A binder at this site has to cover exposed hydrocarbon while accommodating the charged side chains and polar backbone around it. The surface, formed from helix, strand and loop, belongs to a RelE/ParE family toxin of a type II toxin-antitoxin system from an unclassified Bradyrhizobium.

Target sequence: MMVEYAASARRDLEGIAAYYRIASGAEVAKLASEHLRHVIDLIAKNPRIGRVVAGRPQVRAFVVPNYPYKLFYRERDNATEILRIYHTSRRPF

Starting minibinder, 66 residues: MSALKELLELQIRIMEGLSESQKSPEIKEVYKKVKEAYKKATGDEVTDEEADLVQNAIELINEARQ

Predicted starting complex, target first:
């Protein structure tokens, strides 16, 4: 299934990469970005692997292995749309 | 391999690599459930129970590795 990114999700990804580059260096930032892409690809292969978000039945959330992030996404007819990527200790907006 | 089976396998591998101090009773219990789910998973349709199990395992492992 195709993957689409909301504008806010693209900004979230850029912010995460920038954070790791500043805090831990370019190699760590690259590994984090590659891991997030792999997880997103797994979600696109089977979007039902995430939990349905309470009060938002078309939205699912997926906790990322080994990183403190949660992906929010929804299914569309021909794509999985990535909505947001939040740090697990932060409130979803 | 399906996304579900790939995720289950990943969790199995990570849990087998944990130190004894990281293997809480909760992790030992979820390990058994994840291994059983891996053997039974078809991969074509993921149930809510399977999704919840994967997410619970990931949360427990992330917490143990902090």
């Amino acid at each position: 299934m195709m993957v689409e990114y909301a504008a806010s999700a693209r900004r979230d990804l850029e912010g995460i990469a920038a954070y790791y580059r500043i805090a831990s260096g370019a190699e760590v930032a690259k590994l984090a970005s590659e891991h997030l892409r792999h997880v997103i690809d797994l979600i696109a292969k089977n979007p039902r692997i995430g939990r349905v978000v309470a009060g938002r039945p078309q939205v699912r959330a997926f906790v990322v292995p080994n990183y403190p992030y949660k992906l929010f996404y929804r299914e569309r007819d021909n794509a999985t749309e990535i909505l947001r990527i939040y740090h697990t200790s932060r409130r979803p907006f | 391999m399906s996304a579900l089976k790939e995720l289950l396998e990943l969790q199995i591998r990570i849990m087998e690599g944990l130190s004894e101090s990281q293997k809480s009773p909760e992790i030992k219990e979820v390990y058994k459930k994840v291994k059983e789910a891996y053997k039974k998973a078809t991969g074509d349709e993921v149930t809510d129970e399977e999704a919840d199990l994967v997410q619970n395992a990931i949360e427990l492992i992330n917490e143990a590795r902090q």

All structures and outcomes here are computed predictions, untested by experiment. Each mutant is made from, and compared with, the working design, meaning the best so far. Its mutations are kept only where stated. Residues belong to the binder unless assigned to the target.

Carrying tryptophan in place of Met1 and isoleucine in place of both Glu6 and Asn62, the binder is probably much weaker than the starting design. Positions 1 and 6 lose their polar links to target Lys45, and Ile62 cannot reproduce the asparagine's hydrogen bonds to the target backbone at Val64 and Asn66. Any of these losses may contribute.

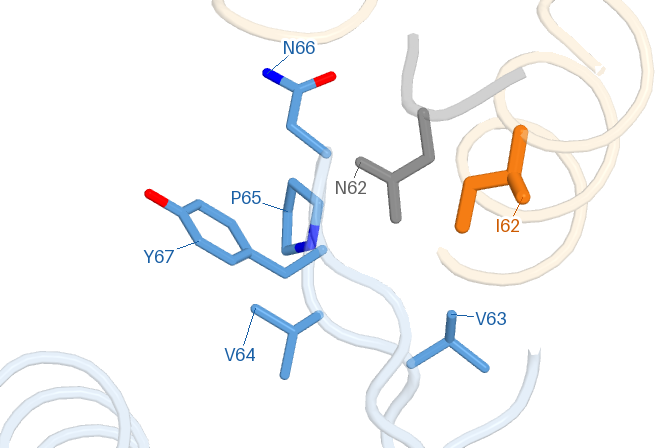
Isoleucine (orange) in place of Asn62 (gray), beside target residues Val63 to Tyr67 (blue). Only one of the repeated predictions is pictured each time, with dashes for its possible hydrogen bonds; the text follows the consensus of the predictions, so the two can differ.

With leucine in place of Asp52 and threonine in place of Gln55, predicted binding worsens sharply. The original third-helix residues supply a salt bridge to target Arg51 and a hydrogen bond to the backbone of target Val63. The mutant cannot be placed reliably, so its contacts are unknown.

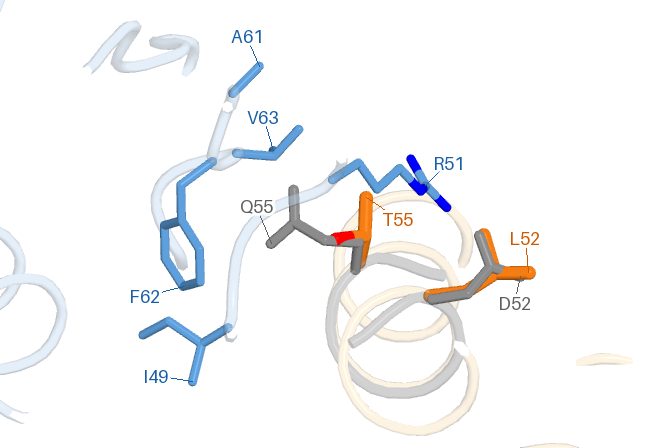
Thr55 and Leu52, overlaid on the earlier design's pose, near target Arg51, Phe62 and Val63.

Glutamate in place of Lys39, asparagine in place of Gln55 and aspartate in place of Asn56 are together predicted to be favorable, and this mutant becomes the working design. The shorter amide at 55 bonds to the target backbone at Ile49 as well as Val63. Asp56 turns a hydrogen bond with target Arg51 into a salt bridge, although Glu59 loses its own. Glu39 makes no lasting contact, while Glu45 now pairs with target Arg48. Better backbone and charge pairing plausibly share the credit.

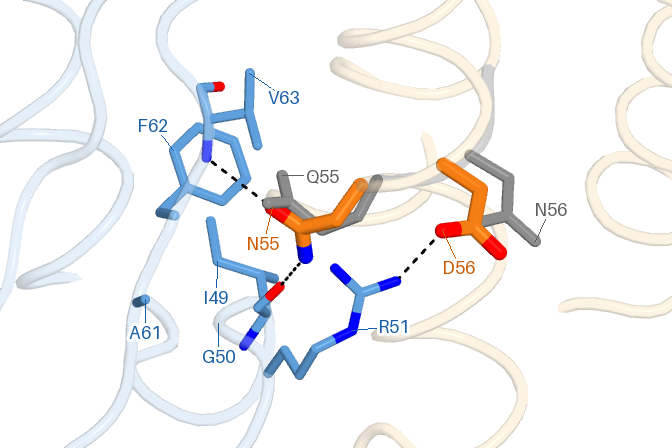
Asparagine at 55 and aspartate at 56, with target Ile49, Arg51 and Val63.

When methionine is put in place of Leu7 and glutamine in place of Glu59, binding should persist about unchanged. In the first helix, Met7 keeps target Phe62 but trades target Leu42 and Ile49 for Pro65, perhaps an even exchange. Gln59 only grazes target Val63, where the glutamate rests.

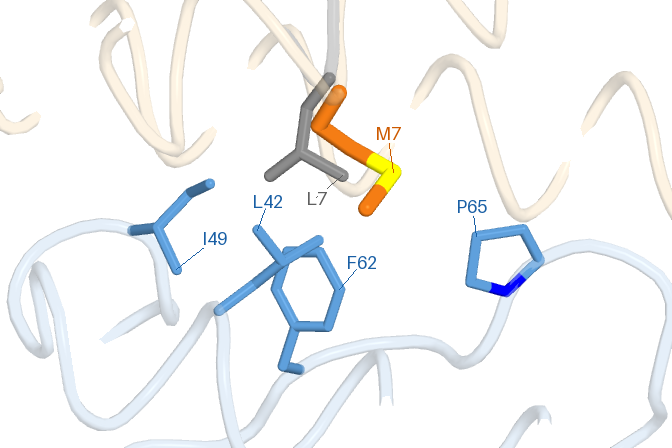
Methionine in place of Leu7, among target Leu42, Ile49, Phe62 and Pro65.

Once glutamine stands in place of Asn55, asparagine in place of Asp56 and methionine in place of Arg65, the binder is expected to grip more loosely. The reversions give up the backbone bond to target Ile49 and the salt bridge from 56 to target Arg51. Met65 touches target Asn66 without the arginine's hydrogen bond.

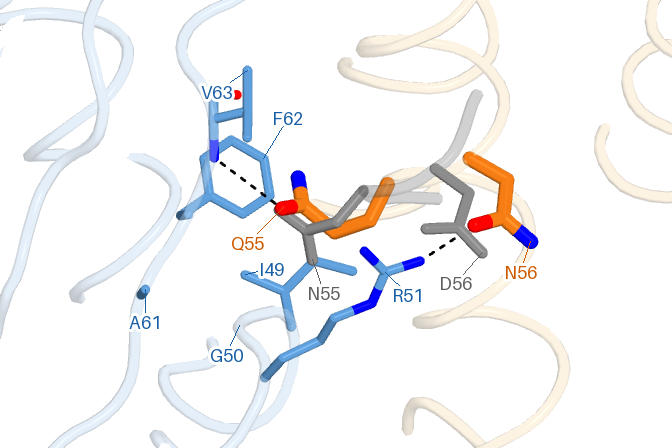
Glutamine at 55 and asparagine at 56, facing target Ile49, Arg51 and Val63.

Carrying threonine in place of Val30, glutamine in place of Asn55 and methionine in place of Ala57, the binder is probably far weaker. Gln55 again misses the backbone of target Ile49. Positions 30 and 57 have no stable target contact before or after, so the contacts leave the size of the drop unexplained.

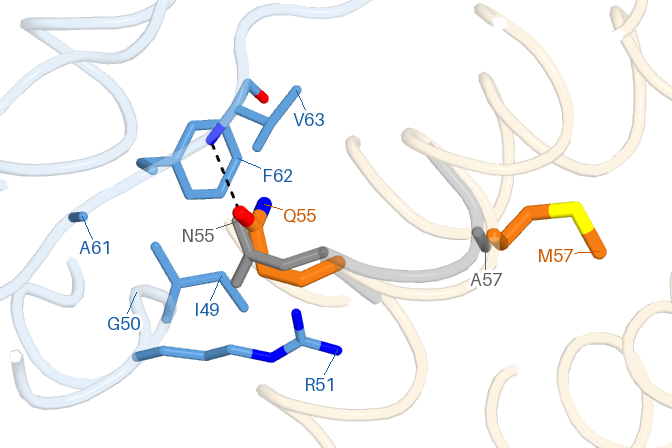
Glutamine at 55 and methionine at 57, with target Ile49, Phe62 and Val63.

With valine in place of Ile58, arginine in place of Glu59 and leucine in place of Asn62, computed binding is much worse, and no dependable complex emerges. Leucine cannot make Asn62's bonds to the target backbone at Val64, Asn66 and Tyr67, and Arg59 might be repelled by target Arg51.

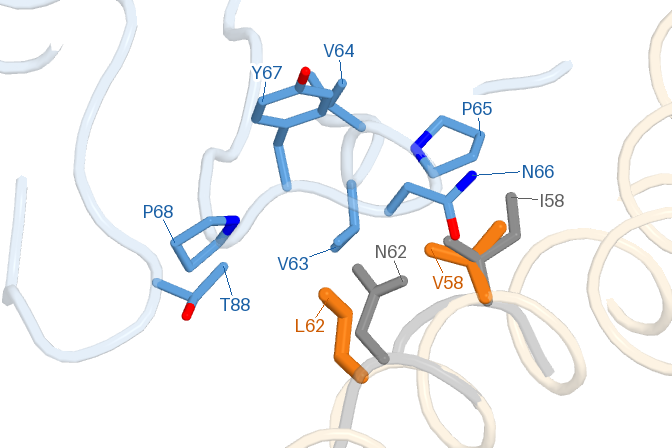
Leucine at 62 and valine at 58, along target Val63 to Pro68.

Proline in place of Asn55 and aspartate in place of Glu59 are predicted to be highly unfavorable, leaving the binding geometry uncertain. Both original residues touch target Val63. Proline lacks the side-chain amide that bonds to the target backbone and may also distort the third helix.

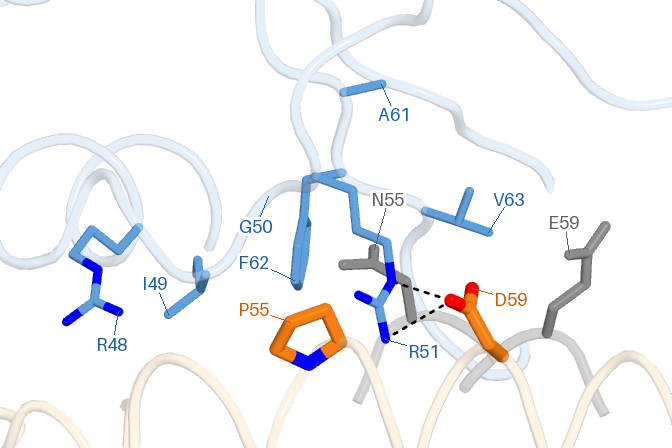
Proline at 55 and aspartate at 59, near target Ile49, Arg51 and Val63.

When serine is put in place of Thr42, isoleucine in place of Ala51 and asparagine in place of Asp56, binding should weaken greatly. Position 42 stays off the interface. Ile51 reaches target Arg48 as well as Ile49, but Glu45 loses its salt bridge to that arginine, and Asn56 scarcely meets target Arg51. The extra bulk may displace the binder's neighboring loop.

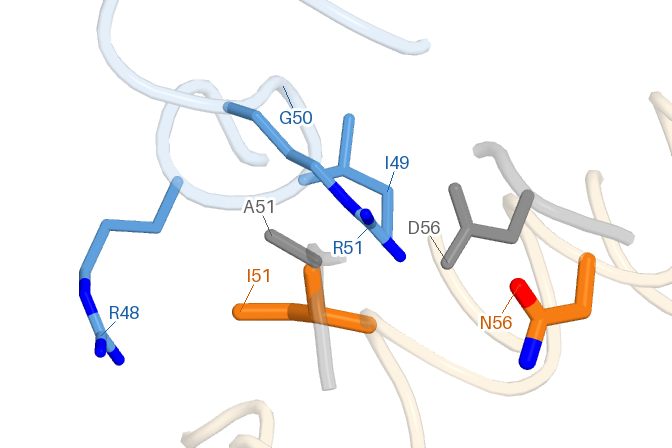
Isoleucine at 51 and asparagine at 56, beside target Arg48 to Arg51.

Once asparagine stands in place of both Glu45 and Asp56, and glutamine in place of Asn55, the modelled grip loosens. Positions 45 and 56 forfeit salt bridges to target Arg48 and Arg51, respectively. Gln55 lies against target Arg51 and Phe62 without bonding to the backbone, and new packing elsewhere apparently fails to compensate.

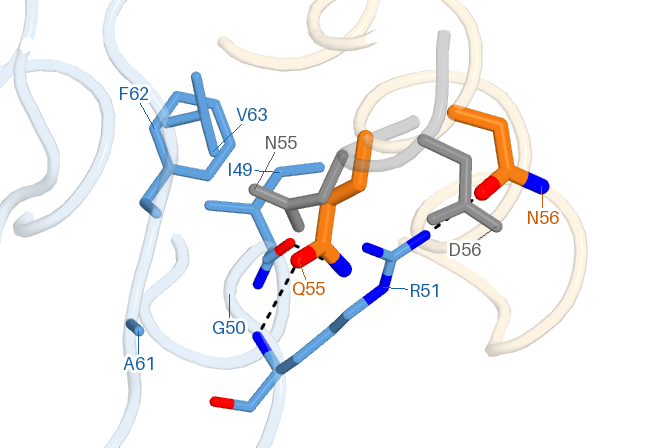
Glutamine at 55 and asparagine at 56, with target Ile49, Arg51 and Phe62.

Carrying histidine in place of Ile14, glutamine in place of Asn55 and serine in place of Ile61, the binder is probably weaker. His14 gains a hydrogen bond to target Asn66, but position 55 loses its bond to target Ile49. Neither residue at 61 steadily engages the target, so any effect there is presumably indirect.

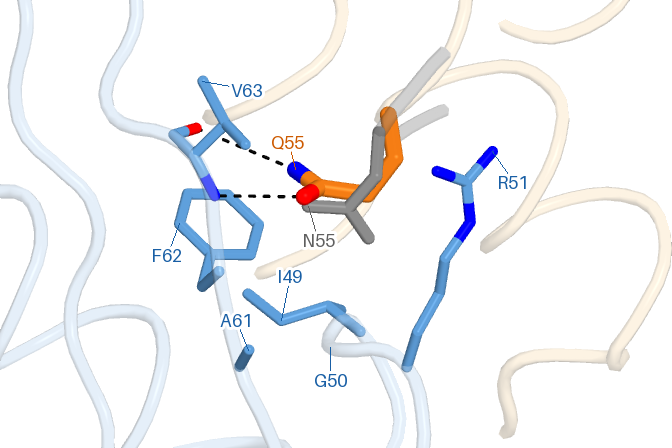
Glutamine in place of Asn55, near target Ile49, Arg51, Phe62 and Val63.

With tyrosine in place of both Leu7 and Ile58, and histidine in place of Asn62, predicted binding deteriorates severely, with no trustworthy placement of the binder. Leu7 and Ile58 both rest on target Phe62, where two added rings may not fit. Histidine may also match the target backbone less well than asparagine.

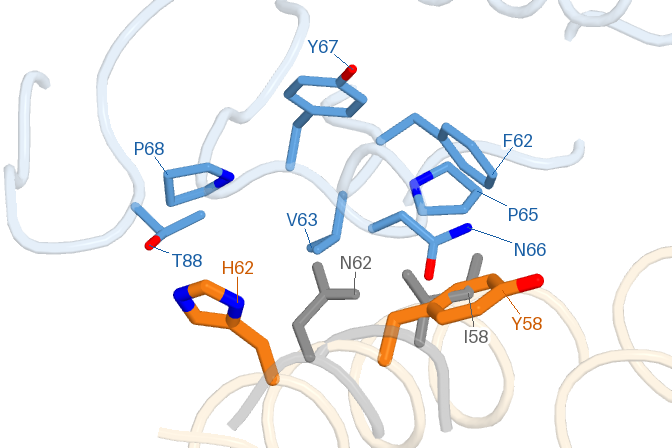
Histidine at 62 and tyrosine at 58, beside target Phe62, Pro65 and Asn66.

Phenylalanine in place of Leu4 and leucine in place of Val54 are computed to be favorable, and both enter the working design. The old side chains only brush target Ile49, whereas Phe4 sits against it and Leu54 reaches target Phe62. Fuller coverage of this hydrophobic patch, with added first-helix contacts, seems to outweigh the loss of Glu45's salt bridge to target Arg48.

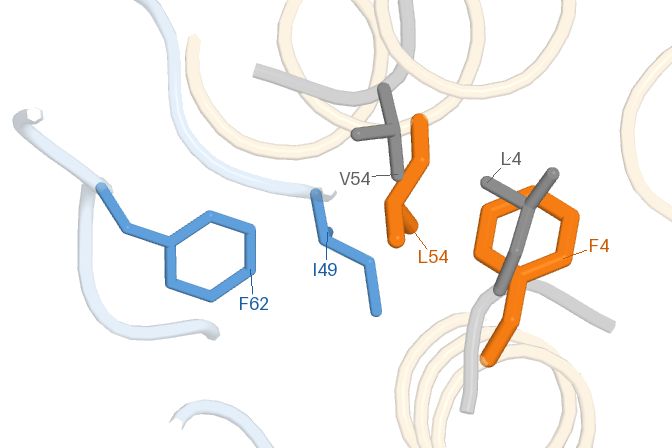
Leucine at 54 and phenylalanine at 4, with target Ile49 and Phe62.

When phenylalanine is put in place of Leu10, tyrosine in place of Ala51 and glutamine in place of Arg65, binding should weaken. Phe10 adds contact with target Asn66, Gln65 keeps a hydrogen bond to it, and Tyr51 gains one to target Asn46. However, Phe4 and Leu7 both leave target Ile49, suggesting that the new rings disturb existing packing.

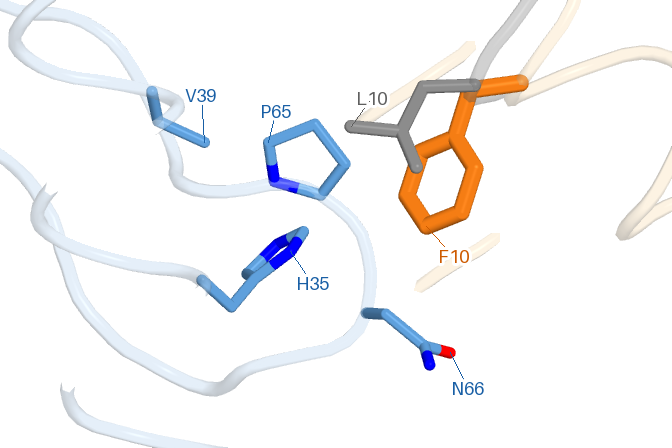
Phenylalanine in place of Leu10, among target His35, Val39, Pro65 and Asn66.

Once aspartate stands in place of Asn62 and lysine in place of Arg65, the binder is expected to hold far more loosely. Lys65 retains a hydrogen bond to target Asn66, but position 62 loses its bonds to the target backbone. Aspartate resembles asparagine in shape yet cannot donate side-chain hydrogen bonds, which is the likely problem.

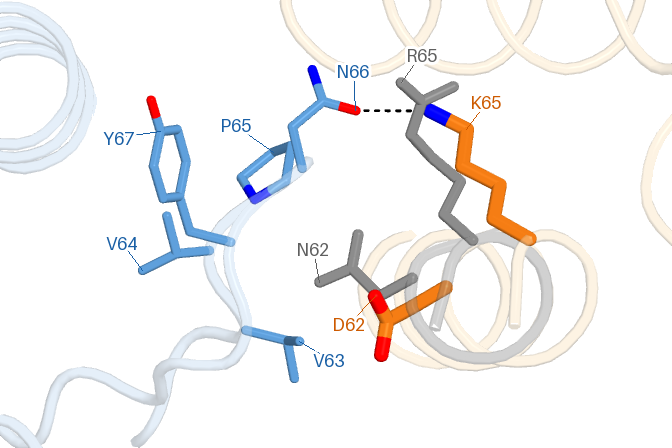
Aspartate at 62 and lysine at 65, along target Val63 to Tyr67.

Carrying aspartate in place of Ser21 and serine in place of Ile58, the binder is probably about as strong as the working design. Loop position 21 remains outside the interface. Ser58 gives up target Phe62 but still touches target Val63 and Pro65, and a new bond to that valine's backbone may compensate.

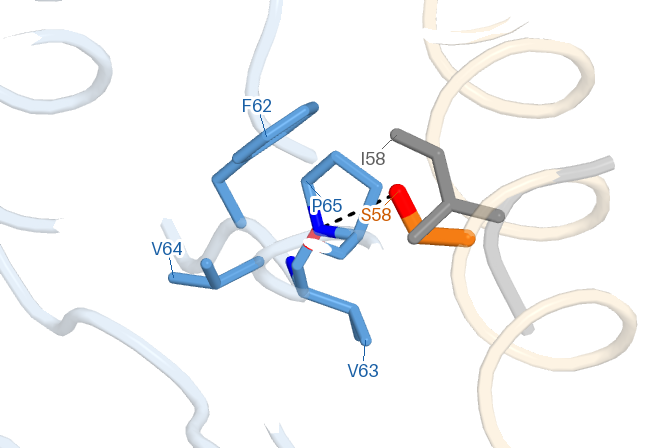
Serine in place of Ile58, beside target Phe62 to Pro65.

With glutamine in place of Asn55 and alanine in place of Ile58, predicted binding holds steady. Gln55 loses the backbone bond to target Ile49, and Ala58 keeps target Val63 and Pro65 but not Phe62. The contacts do not explain this tolerance, which cautions against blaming Gln55 alone for earlier declines.

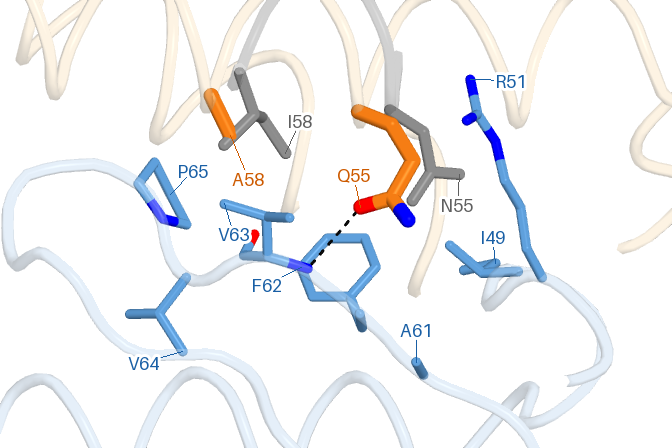
Glutamine at 55 and alanine at 58, with target Ile49, Arg51, Phe62 and Pro65.

The best design overall combines Phe4, Glu39, Leu54, Asn55 and Asp56. It has a confidently modelled interface and is predicted to bind far better than the starting design.

Final sequence: MSAFKELLELQIRIMEGLSESQKSPEIKEVYKKVKEAYEKATGDEVTDEEADLLNDAIELINEARQ

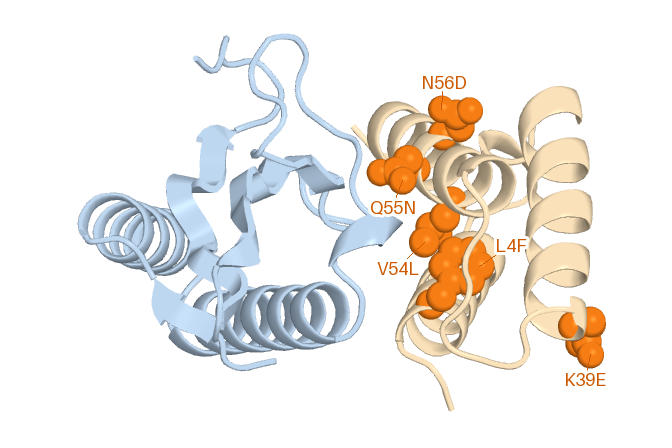
The final complex, with the target pale blue, the binder pale orange and side chains that differ from the start as orange spheres.

The predictions favor hydrophobic coverage of target Leu42, Ile49 and Phe62, supplied by Phe4, Leu7 and Leu54, alongside acidic residues at 52 and 56 that pair with target Arg51. They also favor short amides against the target backbone. Every mutant lacking Asn62 fares much worse, though none changes it alone. Asparagine is also the safer choice at 55, although glutamine is tolerated together with Ala58 once Phe4 and Leu54 are present.

In the combinations modelled, position 7 accepts methionine and position 58 accepts small side chains. The predictions argue against mutants that strip charge partners from target Arg51, put proline at 55, enlarge Ala51, or place tyrosines at 7 and 58. Added bulk appears useful where a side chain falls just short of the hydrophobic patch, and risky where it could disturb contacts already made.